Asp53 closes a run of three acidic residues, Asp51 to Asp53, in a loop of an S-protein homolog from Caryophyllales; the sequence shown may be one domain of it. What could a small helical protein set against that loop, and against the strands beside it, where Phe80, Ile92 and Phe93 lie among charged neighbours such as Arg58, Arg78, Lys84 and Arg97? Every structure and every outcome here is a model's computed opinion, not a laboratory measurement.

The target's sequence is: MKLIGIIKILLTLLLLFREANGWAIGPTHYEFNIENAMSDGVLNVHCMTNDDDLGLVRLPVHNNYTHGFDTQMFKATRYFCDLKAPGRVYKIFDTFRDMIEFVDHECGGRHCFWKAMDDGIYLFHIQKDKYFKKYDWSTYEPNNGDPLE

The starting binder has 63 residues, and its first and third helices do most of the touching. In helix 1, Arg5, Lys6, Trp9 and Lys13 face the acidic loop. In helix 3, Glu43, Tyr44, Ser47, Tyr48, Asn50, Ala51, Leu55 and Glu58 lie along the strands and the nearby Gly55 and Leu56. This design is the first template.

The starting binder's sequence is: MEPSRKEIWKDFKKYFKEQAGKEPPSLEEFKEFAKKYPGLSEEYIESYHNAFNALLEEELKKQ

Predicted starting complex, target first:
Amino acid sequence: MKLIGIIKILLTLLLLFREANGWAIGPTHYEFNIENAMSDGVLNVHCMTNDDDLGLVRLPVHNNYTHGFDTQMFKATRYFCDLKAPGRVYKIFDTFRDMIEFVDHECGGRHCFWKAMDDGIYLFHIQKDKYFKKYDWSTYEPNNGDPLE
Amino acid sequence: MEPSRKEIWKDFKKYFKEQAGKEPPSLEEFKEFAKKYPGLSEEYIESYHNAFNALLEEELKKQ
């Protein structure tokens, strides 16, 4: 069996393995972005996974926090972020989940564009070319720097 | 050598997992544990407490 024949067989097996597993040659790359689109005030962004802490970031108005990552075939990828702003009640929520119900239906693509506005938290749907309000800031206790029990 | 954020995260995750089957730690109990990391701001510690209690609550619902 000639070297060229062996290479073709190996490439074919590698492609079949990739199709069956979805990770070996080209993992899927995603990003989420959080924009501070409020009229004033610094947005504290604290994003985490089940395994990692991305750190606390103080995000001025008109600034963006961007995090890119690759999903893994056999491990669920989930990011959740704690957002805190002056005069707004604290909100923690999932900024990314590796599910069709989130990526395809909510983000509309491989980029999840969030923005914090004075009245709540919005997510852009890429295919619909429109922001949808996902969360209200809470209407209770004005001491918004503290988490609720 | 200062611990990395990942090392701190793992330590806090372990602390909260050890509370499985018990009452979740109060913020004051967690602040006492977190004193081992004096470089963390109180705001940061409060954010951890909120996040881990939410994760622990999810885990208990699976049972």

## R5N + K13L + Y44W

Relative to the template, is this variant a tighter or a looser binder? In the binder, Arg5 packs on the target's Asp53 and Gly55 and hydrogen-bonds to the backbone of Asp53. Lys13 forms a salt bridge with Asp51, and Tyr44 packs on His46, Asp53, Gly55 and Leu56.

Looser, by prediction, so the template stays. The model settles on no reliable placement for the new side chains. One likely factor is K13L, since leucine has no charge to offer Asp51, but the three mutations can't be separated.

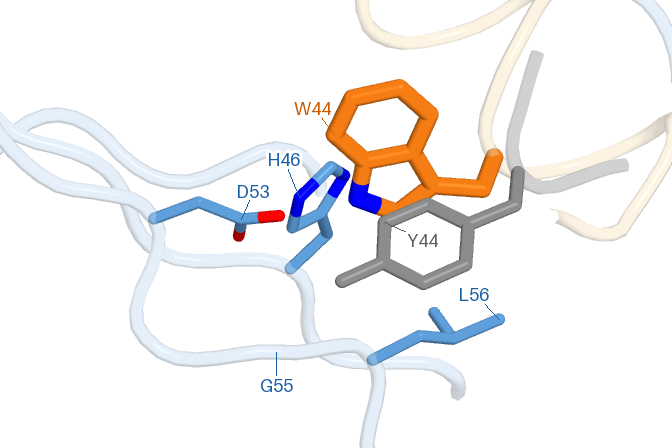
Y44W laid onto the earlier design's pose, with the old side chain gray, the new one orange, and the target's His46, Asp53, Gly55 and Leu56 blue. Throughout, dashed lines are the polar contacts of just the one model drawn; some don't hold up in repeat predictions, and the text doesn't count them.

## K6S + E46A + E58I

What's the binding verdict on these three? Binder Lys6 forms a salt bridge with the target's Asp52, and Glu58, near the end of helix 3, forms one with Arg78. Glu46 makes only marginal contact with Lys84.

Unfavorable: weaker binding is predicted, and the template is kept. The new contacts can't be read with confidence. Serine and isoleucine carry no charge, so the loss of two salt bridges probably contributes.

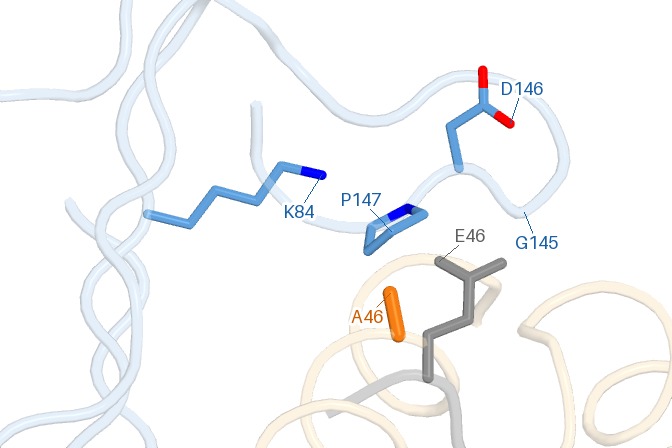
E46A, with the target's Lys84, Gly145, Asp146 and Pro147.

## E43R

Does this single mutation favour binding or disfavour it? Binder Glu43, early in helix 3, hydrogen-bonds to the target's Asn44 and forms a salt bridge with Arg58.

It favours it, according to the model, and Arg43 enters the template. The arginine forms a salt bridge with Asp146 but lies close to Lys84, a like charge. Nearby, Ser47 now packs on Asp82 and Ala51 on Phe80, while Glu58 trades Arg78 for Arg97. The Asp146 pairing may help, though with Arg58 given up the contacts don't fully explain the gain.

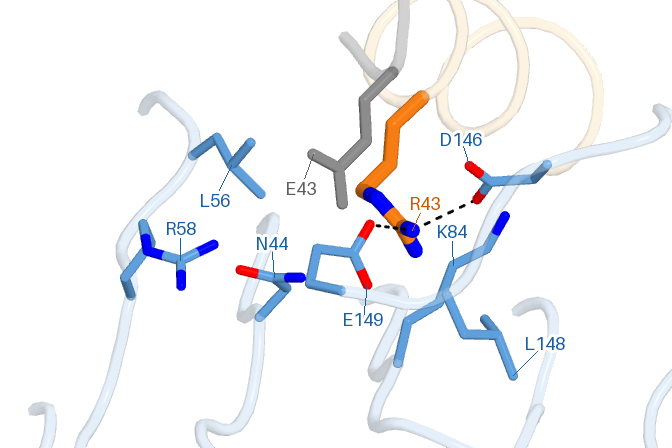
E43R, with the target's Asn44, Leu56, Arg58, Lys84, Asp146, Leu148 and Glu149.

## R5T + S47E + N50E

Is the variant a tighter or a looser binder than the new template? Arg5 still holds Asp53 and Gly55. In helix 3, Ser47 hydrogen-bonds to the target's His46 and Asp82, and binder Asn50 hydrogen-bonds to Asp82 while packing on Lys91.

Much looser, the model predicts, and nothing is carried forward. No trustworthy arrangement emerges for the new residues. A plausible reason is repulsion, as two glutamates now replace neutral side chains that touched the acidic Asp82.

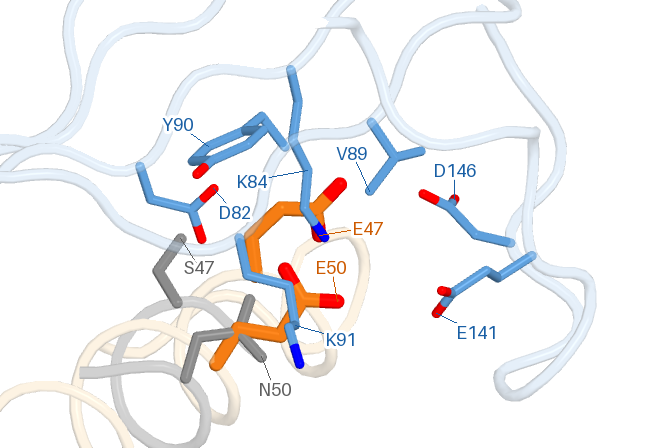
S47E and N50E laid onto the earlier design's pose, with the target's Asp82, Lys84, Val89, Tyr90, Lys91, Glu141 and Asp146.

## R5Y + R43K + E58A

What's the verdict here? Arg5 touches Asp53 and Gly55, Arg43 pairs with Asp146 near Lys84, and Glu58 forms its salt bridge with the target's Arg97.

Unfavorable: binding is predicted to be far weaker, so the template is unchanged. The variant's own contacts remain unclear. Alanine at position 58 can't pair with an arginine, which may be part of the cost, but the shares of the other two are unknown.

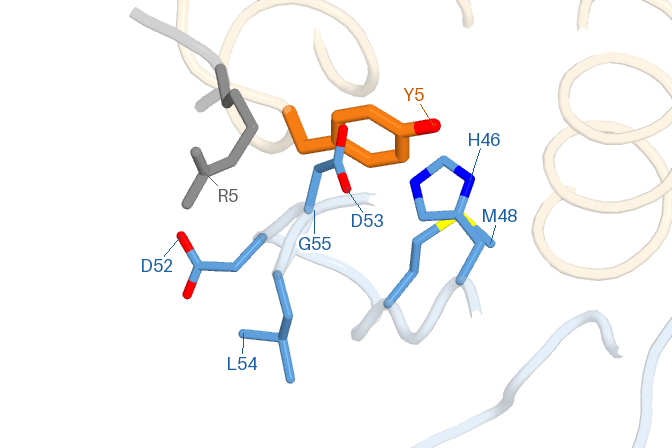
R5Y laid onto the earlier design's pose, with the target's His46, Met48, Asp51's neighbour Asp52, and Asp53, Leu54 and Gly55.

## K6F

Does K6F, on its own, favour binding or disfavour it? Lys6 sits in helix 1 and packs against the target's Asp52.

It disfavours it strongly in the model's view, and Lys6 stays. Where the phenylalanine would settle is uncertain. Because nothing else changes, the predicted loss belongs to this mutation. The likely reason is charge: lysine suits the acidic loop, while phenylalanine is greasy and neutral.

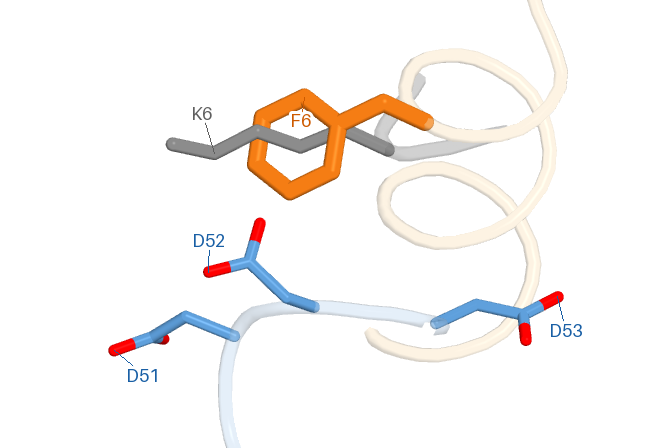
K6F laid onto the earlier design's pose, with the target's Asp51, Asp52 and Asp53.

## R5N + K31R + R43E

Is this variant tighter or looser than the template? Arg5 packs on Asp53 and Gly55 and hydrogen-bonds to the backbone of Asp53. Lys31, in helix 2, has no lasting contact with the target. Arg43 pairs with Asp146 close to Lys84, and R43E restores the starting residue.

Much tighter, by prediction, and all three mutations join the template. Asn5 keeps only its packing on Asp53, and Arg31 still touches nothing steadily. Glu43 regains Asn44 and Arg58 and packs on Leu56; Leu27 reaches Asn143, and Tyr44 hydrogen-bonds to the backbone of Leu56. Glu43 suits Arg58 by charge, yet E43R alone was also predicted to help, so the contacts don't say which change matters.

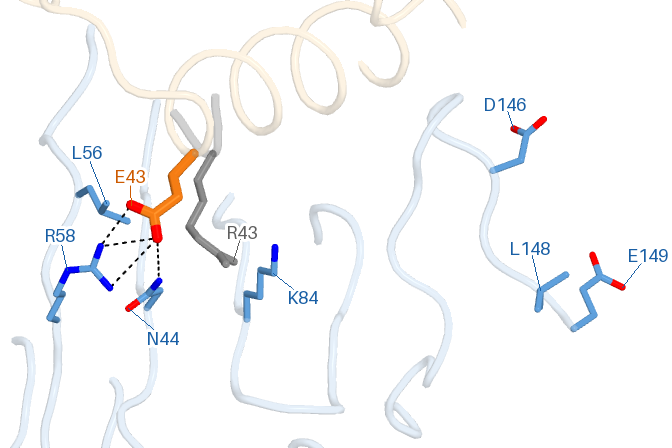
R43E, with the target's Asn44, Leu56, Arg58, Lys84, Asp146, Leu148 and Glu149.

## E43P + Y44K + E58R

What's the binding verdict on this trio in helix 3? Glu43 holds Asn44, Leu56 and Arg58. Tyr44 packs on His46, Gly55 and Leu56, and Glu58 now forms salt bridges with both Arg78 and Arg97 of the target.

Unfavorable: much weaker binding is expected, and the template stands. The model can't place the replacements dependably. E58R probably hurts by setting a positive charge where two target arginines wait, though its share isn't isolated.

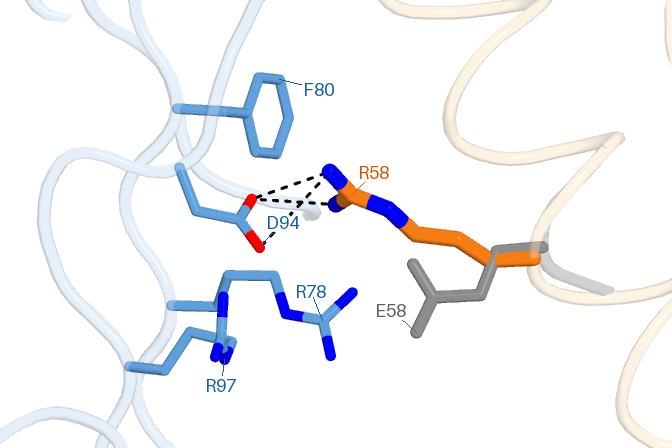
E58R, with the target's Arg78, Phe80, Asp94 and Arg97.

## K10Q

Does K10Q favour binding or disfavour it? Lys10 sits in helix 1 near the acidic loop but holds no steady contact.

Neither, it seems: predicted affinity is about the same, and the template keeps Lys10 for now. Gln10 does hydrogen-bond to the backbone of Asp51, and Lys13 gains a hydrogen bond to the target's Asn50. Perhaps losing a positive charge near the acidic loop offsets these gains.

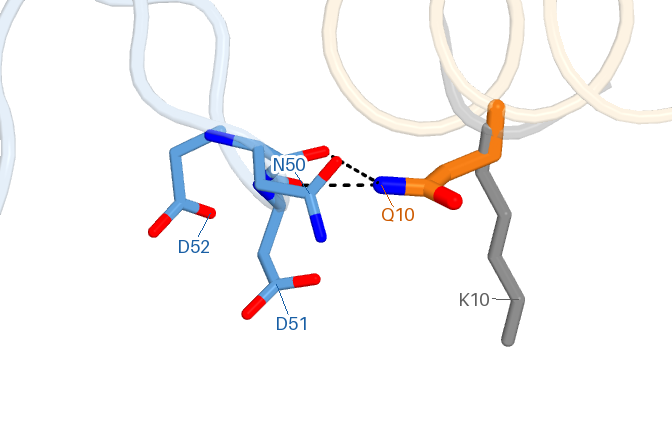
K10Q, with the target's Asn50, Asp51 and Asp52.

## Y44F + Y48W + N50S

Is this variant a tighter or a looser binder? Tyr44 packs on His46, Gly55 and Leu56 and hydrogen-bonds to the backbone of Leu56. Tyr48 packs on Met48 and Asp53 and hydrogen-bonds to Asp53. Binder Asn50 hydrogen-bonds to Asp82 and packs on Lys91.

Far looser, the model predicts, so all three residues are retained. No clear set of new contacts can be given. Serine is shorter than asparagine and may fail to reach Asp82, but the blame can't be divided.

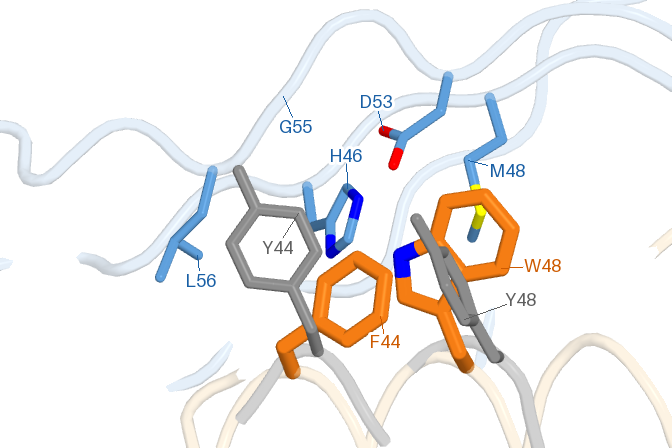
Y44F and Y48W laid onto the earlier design's pose, with the target's His46, Met48, Asp53, Gly55 and Leu56.

## E46F + Y48F + N50D

What's the verdict on this second set in helix 3? Glu46 now forms a salt bridge with the target's Lys84. Tyr48 holds Met48 and Asp53, and binder Asn50 holds Asp82 and Lys91.

Unfavorable: predicted binding is far weaker, and the template remains. The binder is modelled in a different pose altogether, with Phe48 against the target's Leu13, Phe17 and Met73, and with Phe46 and Asp50 touching nothing steadily. An acid at position 50 would meet Asp82 with like charge, which may help push the binder from its original site.

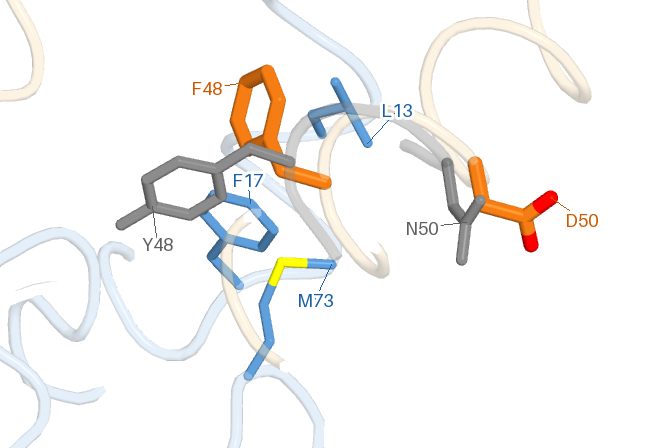
Y48F and N50D, the old binder laid onto the new pose, with the target's Leu13, Phe17 and Met73.

## K10Q + A20K + A54F

Does this combination favour binding or disfavour it? Lys10 and Ala20, the latter in a loop, have no steady contact. Ala54, in helix 3, makes only slight contact with the target's Ile92.

It favours it, by prediction, and all three mutations enter the template. Phe54 packs on Phe80, Ile92, Phe93 and Asp94, and binder Asn50 adds Tyr90. Gln10 again hydrogen-bonds to the backbone of Asp51; Lys20 reaches nothing. Leu27 loses Asn143 and Glu43 loses Leu56. An aromatic ring suits this greasy patch, and K10Q alone changed little, so A54F is the likelier source, though it isn't tested alone.

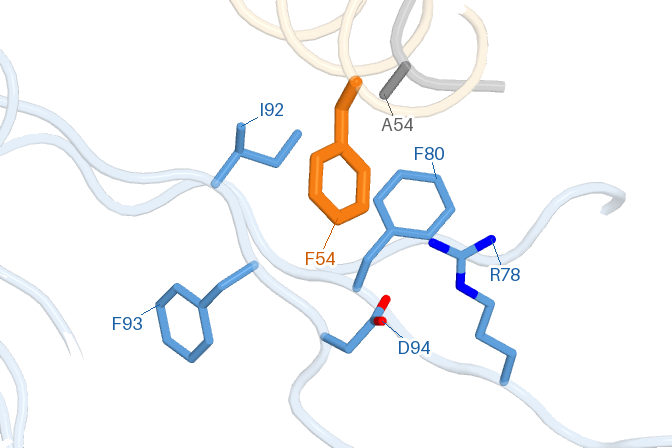
A54F, with the target's Arg78, Phe80, Ile92, Phe93 and Asp94.

## L27W + E28A + Y44I

Is the variant tighter or looser than the template? Leu27, in helix 2, packs on Gly145. Its neighbour Glu28 has no steady contact. Tyr44 packs on His46 and Leu56 and hydrogen-bonds to the backbone of Leu56.

Neither; predicted affinity matches the template, which is kept. Trp27 only grazes Pro142 and Asp146, and Ile44 keeps His46 alone. Glu43 regains Leu56 and Trp9 gains Asp52, while binder Asn50 loses Tyr90. Isoleucine is still greasy enough to pack on His46, and the gains elsewhere may offset the rest.

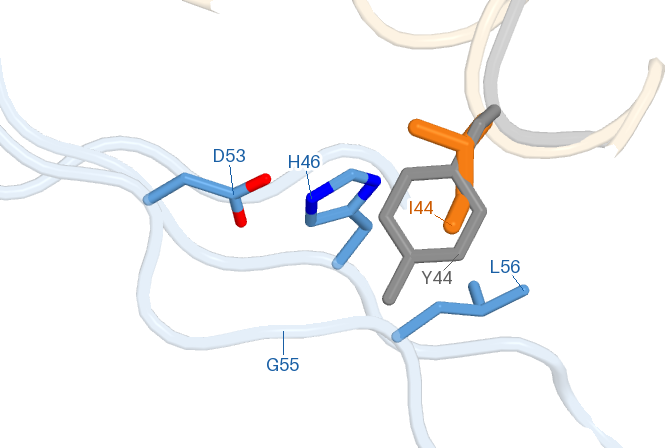
Y44I, with the target's His46, Asp53, Gly55 and Leu56.

## L27F + F54R + E58N

What's the binding verdict on this one? Leu27 packs on Gly145, Phe54 covers Phe80, Ile92, Phe93 and Asp94, and Glu58 bridges to Arg78 and Arg97.

Unfavorable: far weaker binding is predicted, and the template holds. Arg54 gains a salt bridge with Asp94 and still packs on Ile92 and Phe93, but it loses Phe80. Asn58 and Phe27 make only glancing contact. A charged side chain is probably a poorer match than an aromatic one for this patch, and neutral Asn58 gives up two salt bridges.

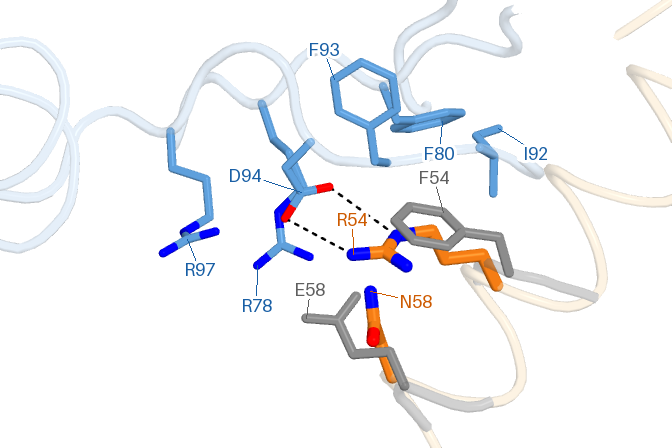
F54R and E58N, with the target's Arg78, Phe80, Ile92, Phe93, Asp94 and Arg97.

## E43V + E46R + L55F

Does this set favour binding or disfavour it? Glu43 holds Asn44 and Arg58, Glu46 pairs with Lys84, and Leu55, late in helix 3, packs on the target's Phe80.

It disfavours it heavily, in the model's estimate, and none of the three is adopted. Val43 packs on Leu56, Arg46 forms salt bridges with Glu141 and Asp146, and Phe55 leaves Phe80 for the target's Asn50. Ser47 also loses Asp82. Giving up the negative charge beside Lys84 may cost more than Arg46's new partners return.

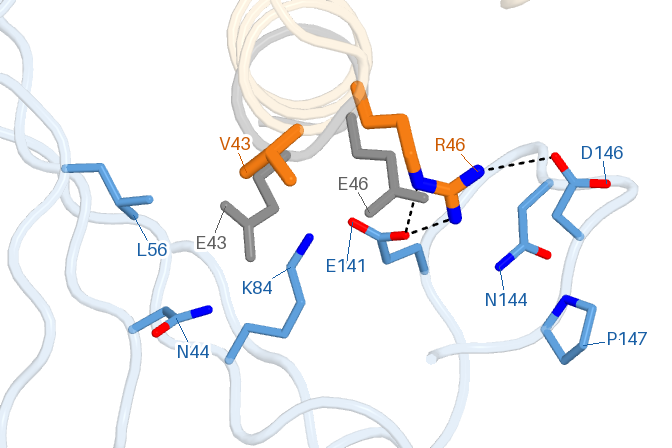
E46R and E43V, with the target's Asn44, Leu56, Lys84, Glu141, Asn144, Asp146 and Pro147.

## W9Q + Q10R + L55A

Is this variant a tighter or a looser binder? Trp9, in helix 1, packs on Met48 and hydrogen-bonds to the backbone of Thr49 and Asn50 in the target. Gln10 hydrogen-bonds to the backbone of Asp51, and Leu55 packs on Phe80.

Much looser, by prediction; the template is unchanged. The binder shifts. Gln9 moves to Asp53, Arg10 finds no steady partner, and Ala55 still touches Phe80. Lys6 loses Asp52 and Asn5 loses Asp53. Glutamine lacks tryptophan's broad aromatic surface, which probably matters beside Met48.

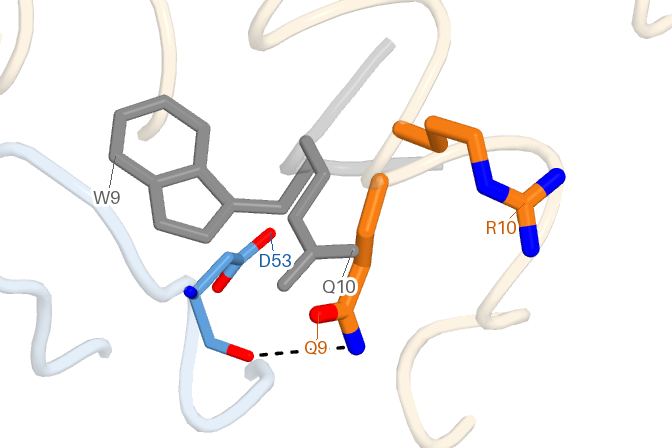
W9Q and Q10R, the old binder laid onto the new pose, with the target's Asp53.

## N5F + Y44S + N50H

What's the verdict on these changes across two helices? Asn5 packs on Asp53. Tyr44 covers His46 and Leu56, and binder Asn50 hydrogen-bonds to Asp82 and Tyr140 while packing on Tyr90.

Unfavorable: weaker binding is predicted, and the template stays. Phe5 touches Met48, Asp52 and Asp53, and His50 keeps Asp82 while packing on Lys84, Tyr90 and Tyr140. Ser44, however, reaches nothing. The pose shifts, Lys6 swaps Asp52 for Asp51, and Trp9 loses Met48. Serine is probably too small to replace tyrosine here.

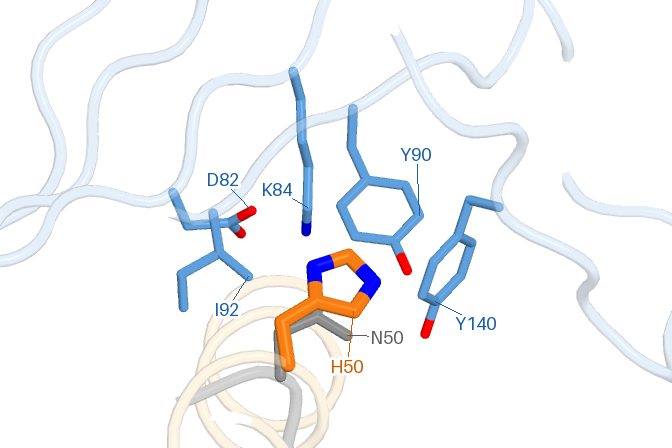
N50H, with the target's Asp82, Lys84, Tyr90, Ile92 and Tyr140.

## N5R + R31K + F54L

Does this variant favour binding or disfavour it? Asn5 packs on Asp53, Arg31 has no steady contact, and Phe54 covers Phe80, Ile92, Phe93 and Asp94.

It disfavours it, the model predicts, so the template is retained. Arg5 gains Met48 and Asn50 and hydrogen-bonds to the backbone of Thr49 and Asn50, but Trp9 loses Met48 and Lys6 moves from Asp52 to Asp51. Leu54 keeps only Phe80 and Ile92. Leucine is smaller than phenylalanine and not aromatic, a likely part of the loss.

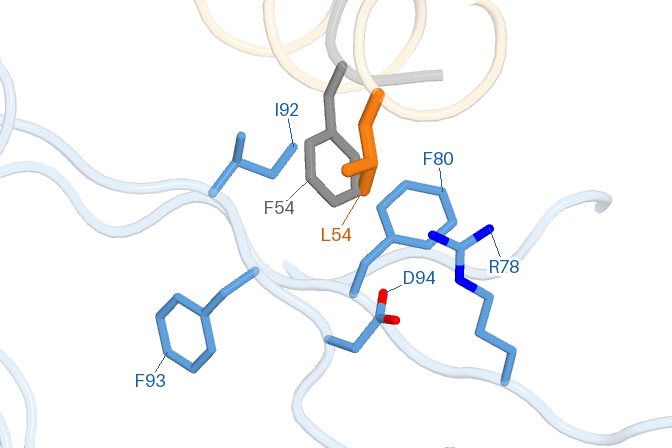
F54L, with the target's Arg78, Phe80, Ile92, Phe93 and Asp94.

## The design that remains

Which design is the overall best? It is the K10Q + A20K + A54F variant, which also carries R5N and K31R from earlier. Its binding is predicted to be far stronger than the starting design's.

The final binder's sequence is: MEPSNKEIWQDFKKYFKEQKGKEPPSLEEFREFAKKYPGLSEEYIESYHNAFNFLLEEELKKQ

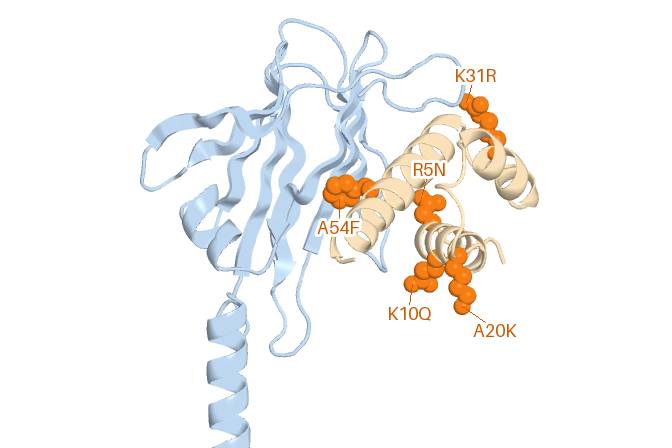
The whole final complex, with the target pale blue, the binder pale orange, and the side chains that differ from the start shown as orange spheres.

## What does this target want from a binder?

Against the acidic loop, the predictions favor a positive charge at position 6; K6F, tested alone, gives the clearest loss. Lys13 seems to suit the same loop, and Trp9 offers aromatic surface to Met48, but both were changed only in company. Asparagine at position 5 belongs to the best design, though its own share is unknown. Position 10 tolerates lysine or glutamine.

Along the strands, the predictions favor an aromatic residue at 54, over Phe80, Ile92 and Phe93, and leucine at 55. They also favor acids at 46 and 58, facing Lys84 and the arginines 78 and 97. Every variant that changed either acid was predicted to be worse, but never from that change alone. Near Asp82, small neutral polar residues, Ser47 and Asn50, look safest, and added acids there are best avoided. Tyr48 is worth keeping for Asp53.

Two positions call for caution. At 43, both glutamate and arginine appear in improved designs, so charge alone doesn't settle the choice. At 44, tyrosine is the safe option, yet isoleucine came through in a variant with no predicted loss.